Side-chain changes at the interface of a nanobody and an ACT domain-containing protein

The starting design is a 118-residue nanobody (VHH) modelled against the strands of an ACT domain-containing protein from Gammaproteobacteria, with CDR2 making most of the contacts. All structures and binding effects here are computed, not measured, and may be mistaken.

Target sequence: MKKQFILTLMGPESPGLIRLLAEKTHDRQGVWLKSKISHLEGQCAGIIKIEVEEGLAESLQTELTNITDLYAVISEVQPSSSVEVKTLQLIVEADDRPGFINDIYNILESYGASISNMECHSFAVTELGGSVLKADFDLIVPTDLDQESLVAELEALNAQVVANIPAEK

Starting nanobody: QVQLQESGGGLVQAGGSLRLSCAASAALEDFYFVGWYRQAPGKERAAAAAALVLGRTKAADSVKGRFTISRDNAKNTVYLQMNSLKPEDTAVYYCAATDIENPDKRYWGQGTQVTVSS

Here is the predicted structure of the unmutated complex.
Amino acid sequence: MKKQFILTLMGPESPGLIRLLAEKTHDRQGVWLKSKISHLEGQCAGIIKIEVEEGLAESLQTELTNITDLYAVISEVQPSSSVEVKTLQLIVEADDRPGFINDIYNILESYGASISNMECHSFAVTELGGSVLKADFDLIVPTDLDQESLVAELEALNAQVVANIPAEK
Amino acid sequence: QVQLQESGGGLVQAGGSLRLSCAASAALEDFYFVGWYRQAPGKERAAAAAALVLGRTKAADSVKGRFTISRDNAKNTVYLQMNSLKPEDTAVYYCAATDIENPDKRYWGQGTQVTVSS
């Protein structure tokens, strides 16, 4: 009689927030099955998949959504697509330019890929020319995705693009 | 507390070649770049070449075609192959790296002297 739900949260970064969330979950013998929590410029946002006994779910949800200075909402766990999928890591490195991320998205969409996580950094290498973009993707892709074609199409965006799909662990 | 250790400097005649090595105490994949800077007498430290995380390389115009940077990820080592050396290449050469998780922090080696005689 386990119930699962999604907690989506945002608010100012504060010491002990993650500990408080975990403590309230563990007080009811709940577990975090999956979590993605990010901090940026003094703000915190995240998504946590929680499992708990059905009889305790409502009280846990009420307590998590009543934390001071935290916006939090509860969502149902959604079923997956009927298409067989797998996860794939993709790393792209290129000279930074306007529109580059959008061009990557268009290619990914054409391969049926969706982004489950993206992290982009732009950094300057002074005296060696402009800024370099490094974009790290966690992708959900069809199991029949042609990885070599995806890499080739990304690298065809211009001569300064390198794309890599690391070997599976 | 990443450590970078340079080696391979020395005295060489103009037109000669030298290979510098930079051994890192962390995986090279943890850096946005690992590269070489140099400081000639009376000059400010300036970038010479860099190797980026996916194998792209960049080099200053003054050394393009003469210096080649490469990496050995298994040994956590970056190499600078310097060919057709000129007296103006005389400098202390420093290995530098910028951490992906700490992009505002740059790690430096202690430097190795390269002297090119005419």
């Amino acid at each position: 009689m386990k119930k699962q739900f999604i907690l989506t949260l945002m608010g100012p970064e504060s010491p002990g927030l993650i500990r408080l969330l975990a403590e309230k979950t563990h007080d009811r013998q709940g577990v975090w099955l999956k979590s993605k929590i990010s901090h940026l410029e003094g703000q915190c946002a995240g998504i946590i998949k929680i499992e708990v006994e059905e009889g305790l779910a409502e009280s846990l949800q009420t307590e998590l959504t009543n934390i001071t200075d935290l916006y939090a909402v509860i969502s149902e766990v959604q079923p997956s697509s009927s298409v067989e999928v797998k996860t794939l890591q993709l790393i792209v490195e290129a000279d930074d330019r306007p529109g580059f991320i959008n061009d990557i998205y268009n290619i990914l969409e054409s391969y049926g890929a969706s982004i489950s996580n993206m992290e982009c950094h732009s950094f300057a290498v002074t005296e060696l020319g402009g800024s370099v973009l490094k974009a790290d993707f966690d992708l959900i892709v069809p199991t029949d995705l042609d990885q070599e074609s995806l890499v080739a199409e990304l690298e065809a965006l211009n001569a300064q693009v390198v794309a890599n799909i690391p070997a599976e662990k | 507390q990443v450590q970078l250790q340079e080696s391979g400097g020395g005295l060489v005649q103009a037109g000669g070649s030298l290979r510098l090595s930079c051994a890192a105490s962390a995986a090279l994949e943890d850096f946005y770049f690992v590269g070489w800077y140099r400081q000639a007498p009376g000059k400010e430290r300036a970038a010479a070449a860099a190797a980026l995380v996916l194998g792209r390389t960049k080099a200053a115009d003054s050394v393009k075609g003469r210096f080649t940077i490469s990496r050995d990820n298994a040994k956590n080592t970056v190499y600078l192959q310097m060919n057709s050396l000129k007296p103006e290449d005389t400098a202390v050469y420093y290995c530098a790296a910028t951490d992906i998780e700490n992009p505002d922090k740059r790690y430096w080696g202690q430097g190795t002297q390269v002297t090119v005689s005419s």

Numbering is sequential along each chain, not by an antibody scheme. CDR2 lies along target E93, forming backbone hydrogen bonds to it and salt bridges to the nearby D95. CDR1 covers target H121 and F123, and the framework meets the target loop at E127 and L128. Each variant is compared with the baseline, the best design up to that point.

The first variant carries L54R in CDR2. Binder L54 rests against target I91, E93, V162 and N164, and its backbone hydrogen-bonds to E93. The variant is predicted to be a weaker binder than the baseline. It cannot be placed reliably on the target, so its contacts are unknown. A long, charged side chain may be a poor match for the nonpolar I91 and V162, despite the acidic E93 nearby.

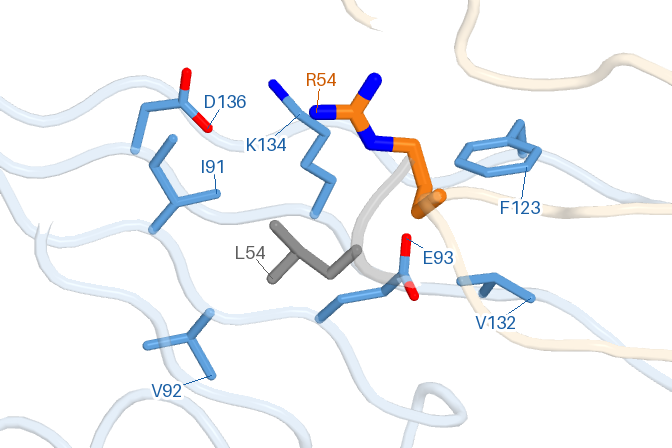
L54R near target I91, E93, V132 and K134, with the variant laid onto the baseline pose, the old side chain gray, the new one orange and target residues blue. These views use one predicted model apiece and draw its polar contacts as dashes; the text counts only contacts that most of the models share.

The next variant pairs L54N at the same site with K58F. Binder K58 forms a salt bridge with target D95 and touches L128 and V132. Together the changes are predicted to loosen binding. Again no dependable pose emerges. Asparagine offers less nonpolar surface and phenylalanine cannot form the salt bridge, but their effects cannot be separated.

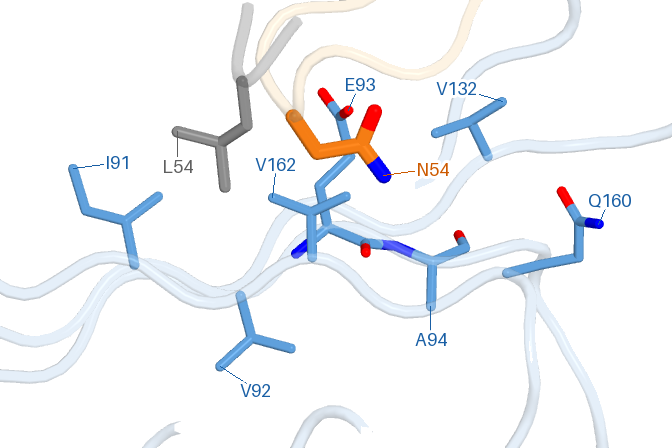
L54N near target I91, E93 and V162, with the variant laid onto the baseline pose.

L54Y and K58W put aromatic rings in place of the same leucine and lysine. The variant's affinity is estimated to be close to that of the baseline, and neither change is kept. The binder adopts a different pose, with Y54 against target E93, F123, V132 and K134, and W58 against L128. These new contacts may offset the lost ones, so the result does not show that the rings fit the original arrangement.

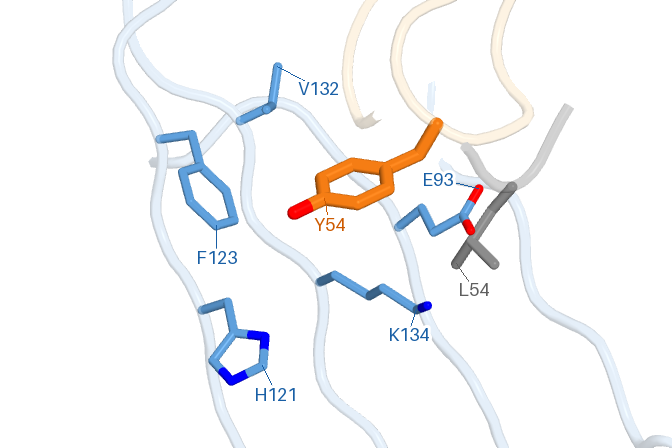
L54Y near target E93, F123, V132 and K134, with the old binder laid onto the new pose.

Y32E in CDR1 comes with A50P in CDR2. Binder Y32 hydrogen-bonds to target H121 and lies against H121, F123 and K134, while A50 only grazes V125 and L128. The variant's predicted hold on the target is looser than the baseline's, and its placement is uncertain. Glutamate may cover the target's rings poorly, or proline may distort the start of CDR2.

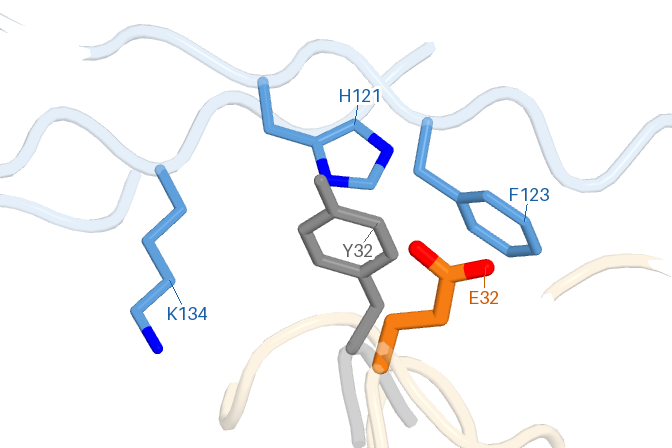
Y32E beside target H121, F123 and K134.

Another variant combines F33W and V53P. Binder F33 touches target F123, and V53 touches K134 while its backbone hydrogen-bonds to E93. This variant is predicted to bind more strongly and becomes the baseline. W33 reaches target V125 as well as F123. P53 keeps the K134 contact but, with no amide hydrogen, loses the hydrogen bond. Binder Y32 also loses touch with K134, and R56 loses a hydrogen bond to target Q160. The larger ring or a stiffer CDR2 may outweigh these losses, though neither change is tested alone.

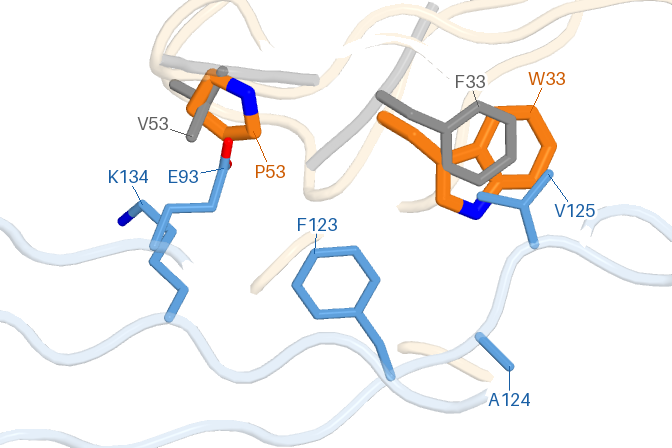
F33W and V53P with target E93, F123, V125 and K134.

L52I alters a CDR2 leucine that sits among target E93, F123 and V132. The change likely makes the nanobody a looser binder. I52 touches target V125 instead, and binder P53 leaves K134. New contacts elsewhere, including a salt bridge from binder R106 to target E127, do not compensate. Because the two side chains are isomers, shape is the probable cause, with isoleucine branching closer to the backbone.

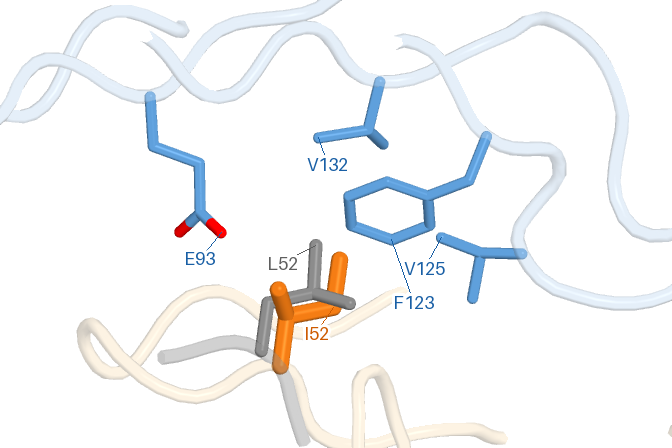
L52I among target E93, F123, V125 and V132.

Y32M is tried with T57Q. Binder Y32 still contacts target H121 and F123 and hydrogen-bonds to H121, whereas T57 has no persistent contact. The variant's affinity is estimated to be higher than the baseline's, and both changes are carried forward. M32 touches the same rings without the hydrogen bond, and Q57 makes no lasting contact. That bond appears dispensable, but the contacts do not explain the gain or show which change supplies it.

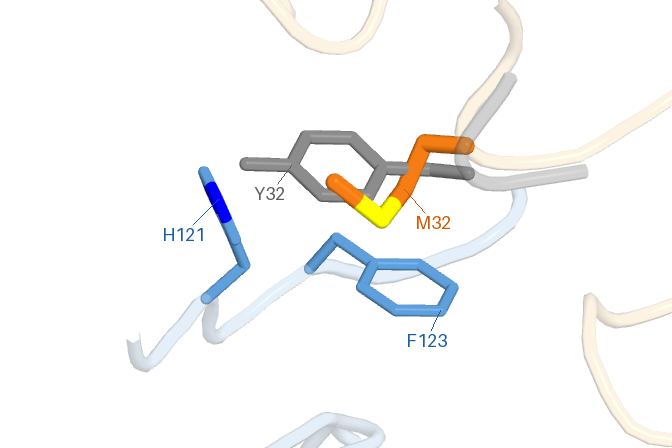
Y32M beside target H121 and F123.

L54A shortens the leucine that now touches target I91, V92, E93, V162 and N164. Judged against the baseline, the modelled hold is looser. A54 keeps the backbone hydrogen bond and touches target E93 and Q160, but the other contacts vanish, and binder R56 shifts away from V162. With the backbone bond intact, the loss suggests that the leucine side chain itself matters in this pose.

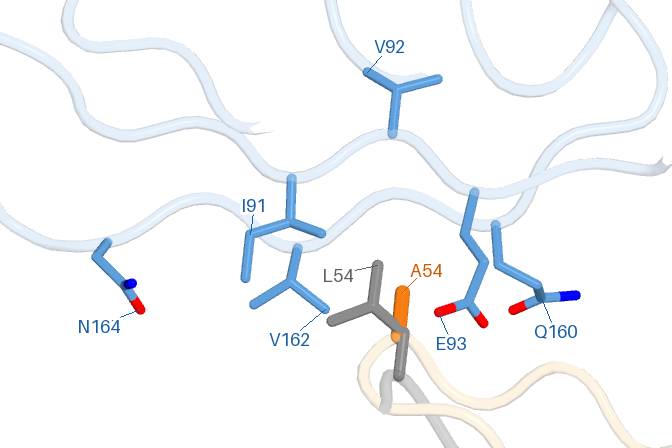
L54A with target I91, V92, E93, Q160, V162 and N164.

A59G removes a binder methyl group at a position that only brushes target L128. The variant is predicted to bind no differently from the baseline and is not kept. G59 remains just as marginal, so the methyl group probably contributes little.

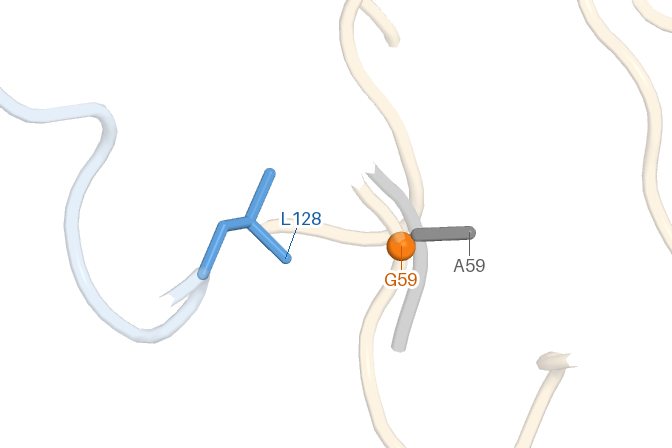
A59G near target L128.

R56F replaces a CDR2 arginine that forms a salt bridge with target D95, hydrogen-bonds to Q160 and touches V162. The change likely makes the nanobody a tighter binder, and it enters the baseline. F56 lies against target E93, A94, D95, V132, Q160 and V162, and its backbone hydrogen-bonds to E93. Its neighbours gain hydrogen bonds too: the backbones of binder G55 and Q57 to target E93 and Q160, respectively, and binder K58 to the backbone of target G129. The ring appears to fill a hollow and settle the loop, more than repaying the lost salt bridge.

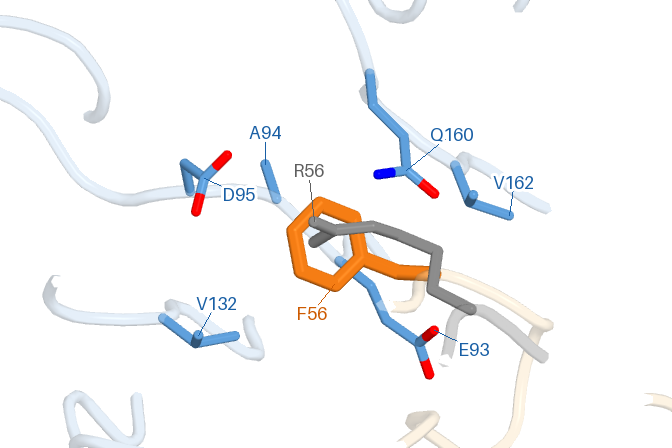
R56F among target E93, A94, D95, V132, Q160 and V162.

F56T exchanges that widely contacting ring for a small polar side chain. The variant's affinity is estimated to be far lower than the baseline's. T56 keeps the backbone bond and adds a hydrogen bond to target E93, but touches nothing else, and binder Q57 and K58 lose their new hydrogen bonds. An added polar contact seems a poor substitute for filling the site.

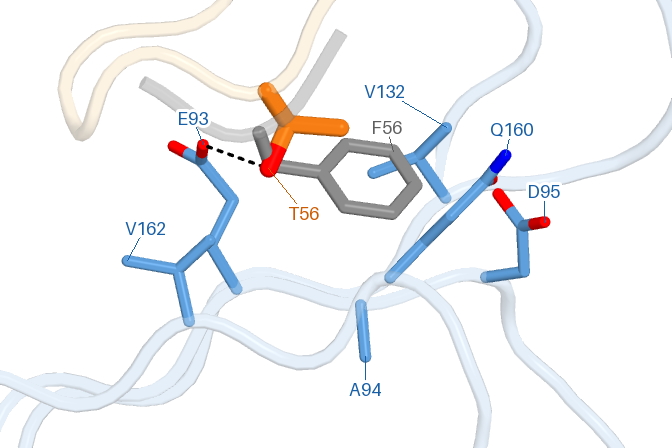
F56T among target E93, A94, D95, V132, Q160 and V162.

F56S removes the same ring, alongside R106S at a CDR3 position with no regular target contact in the baseline. The predicted hold is much looser. S56 makes only hydrogen bonds to target E93, S106 stays unengaged, and binder G55, Q57 and K58 all lose the bonds that arrived with F56. The resemblance to F56T points to position 56, although R106S is not tested separately.

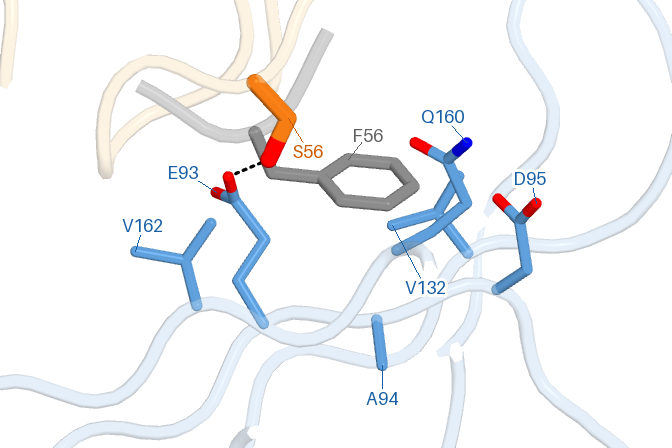
F56S among target E93, A94, D95, V132, Q160 and V162.

I100Y enlarges a CDR3 residue that just reaches target H121. The variant is predicted to bind about as well as the baseline, which stays unchanged. Y100 rests on H121 and hydrogen-bonds to target K134, but binder M32 loses its own H121 contact. One contact may simply be traded for another.

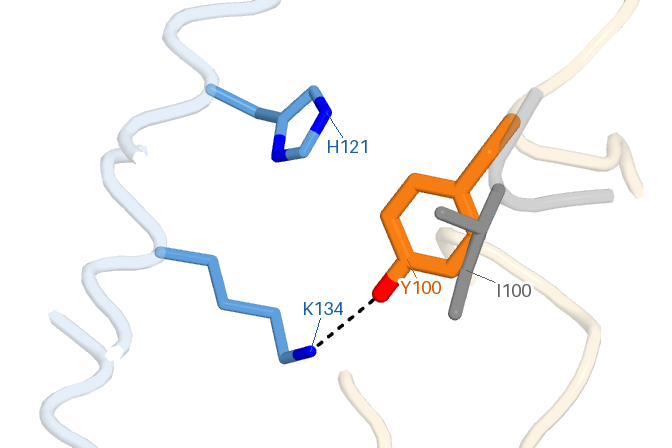
I100Y near target H121 and K134.

F56V and I100V shrink both the ring beside target E93 and the isoleucine at the edge of H121. The pair likely makes a looser binder than the baseline. V56 retains target E93, A94, Q160 and V162 but loses D95, V132 and the backbone bond, while V100 has no steady contact. The predicted drop is smaller than with threonine or serine, consistent with a nonpolar side chain partly filling the site, though I100V may also contribute.

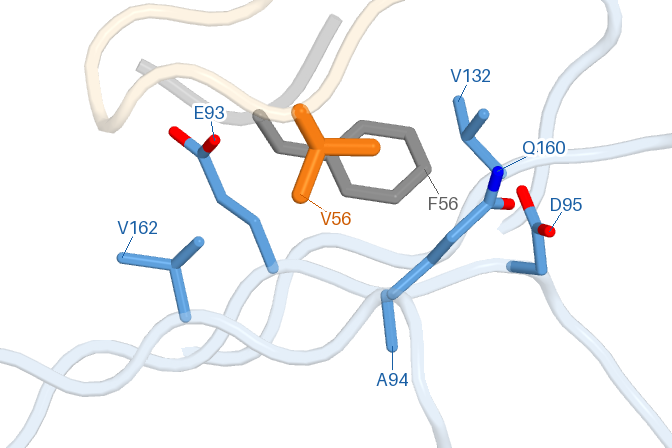
F56V among target E93, A94, D95, V132, Q160 and V162.

A59Q lengthens the binder alanine on the fringe of target L128. The estimated affinity is close to the baseline's, and the change is not retained. Q59 hardly engages L128 either. Together with A59G, this suggests a tolerant position outside the main interface.

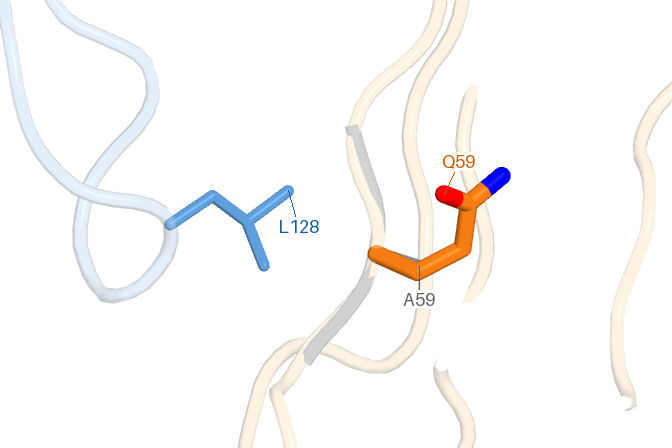
A59Q near target L128.

L52W and G55Y add bulk to CDR2, where L52 touches target E93 and V132 and the G55 backbone hydrogen-bonds to E93. The variant's hold is predicted to be far looser than the baseline's. No trustworthy pose is found. Tryptophan may crowd a site that suits leucine, or the loop may need glycine's backbone freedom, and the pair does not distinguish these explanations.

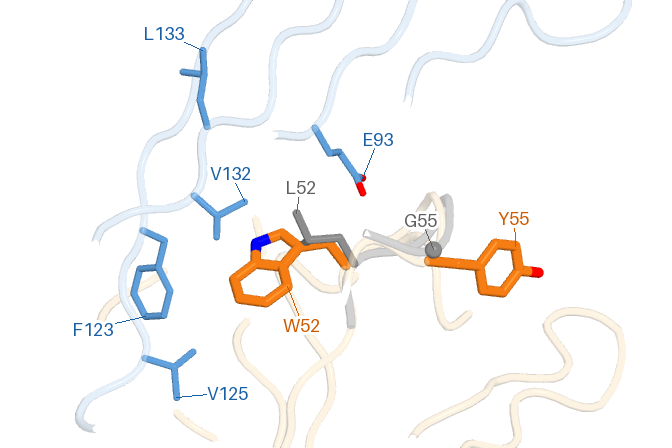
L52W and G55Y near target E93, F123, V125 and V132.

M32F puts a ring in place of the CDR1 methionine, which now touches target H121, F123 and K134. The variant is predicted to be a stronger binder and becomes the baseline. F32 touches the same residues. Elsewhere, binder K58 reaches target V125, P103 reaches F123, and R106 forms a salt bridge with E127. A rigid, flat side chain may sit better against the target's rings and help seat the rest of the binder.

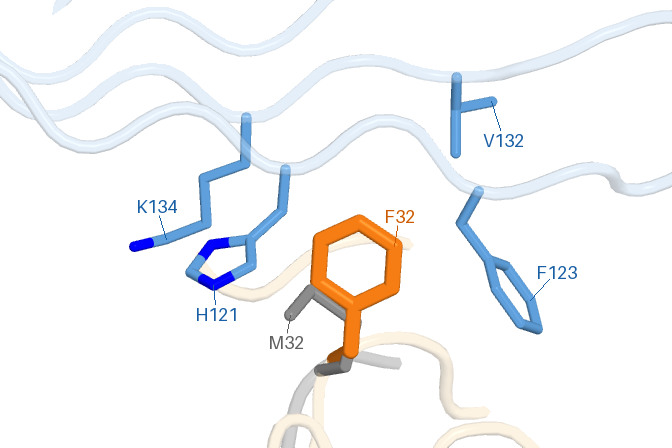
M32F beside target H121, F123, V132 and K134.

This design is the best overall. It differs from the start by Y32F, F33W, V53P, R56F and T57Q and is predicted to bind far more strongly, although confidence in its modelled interface is only moderate.

Final nanobody: QVQLQESGGGLVQAGGSLRLSCAASAALEDFFWVGWYRQAPGKERAAAAAALPLGFQKAADSVKGRFTISRDNAKNTVYLQMNSLKPEDTAVYYCAATDIENPDKRYWGQGTQVTVSS

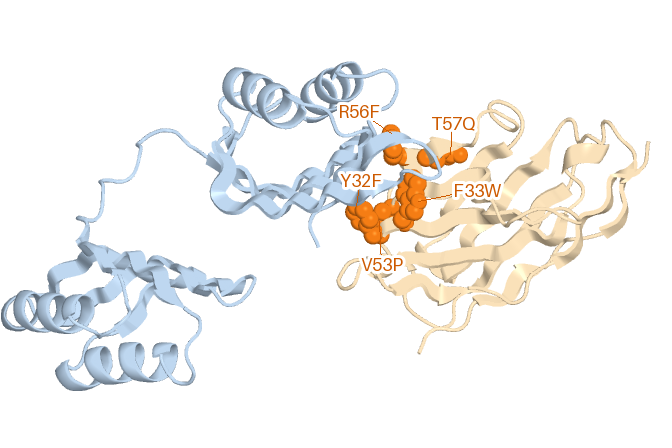
The final complex, with the target pale blue, the binder pale orange and the side chains that differ from the start as orange spheres.

For this target, the predictions favor a CDR2 whose backbone at positions 54 to 56 hydrogen-bonds to target E93, surrounded by well-fitted nonpolar side chains. Binder position 56 does best with phenylalanine between target V132, Q160 and V162. Leucine is preferred at 54, against target I91 and V162, and at 52, against V132. In CDR1, the predictions favor phenylalanine at 32 over target H121 and F123, with tryptophan at 33 reaching V125, though W33 is supported only jointly with P53. Salt bridges from binder K58 to target D95 and from R106 to E127 accompany this core, but neither is tested in isolation. The changes tried at binder positions 59 and 100 offer no gain. The predictions argue against small side chains at 56, especially polar ones, arginine or alanine at 54, isoleucine at 52, and bulky rings at 52 and 55 together.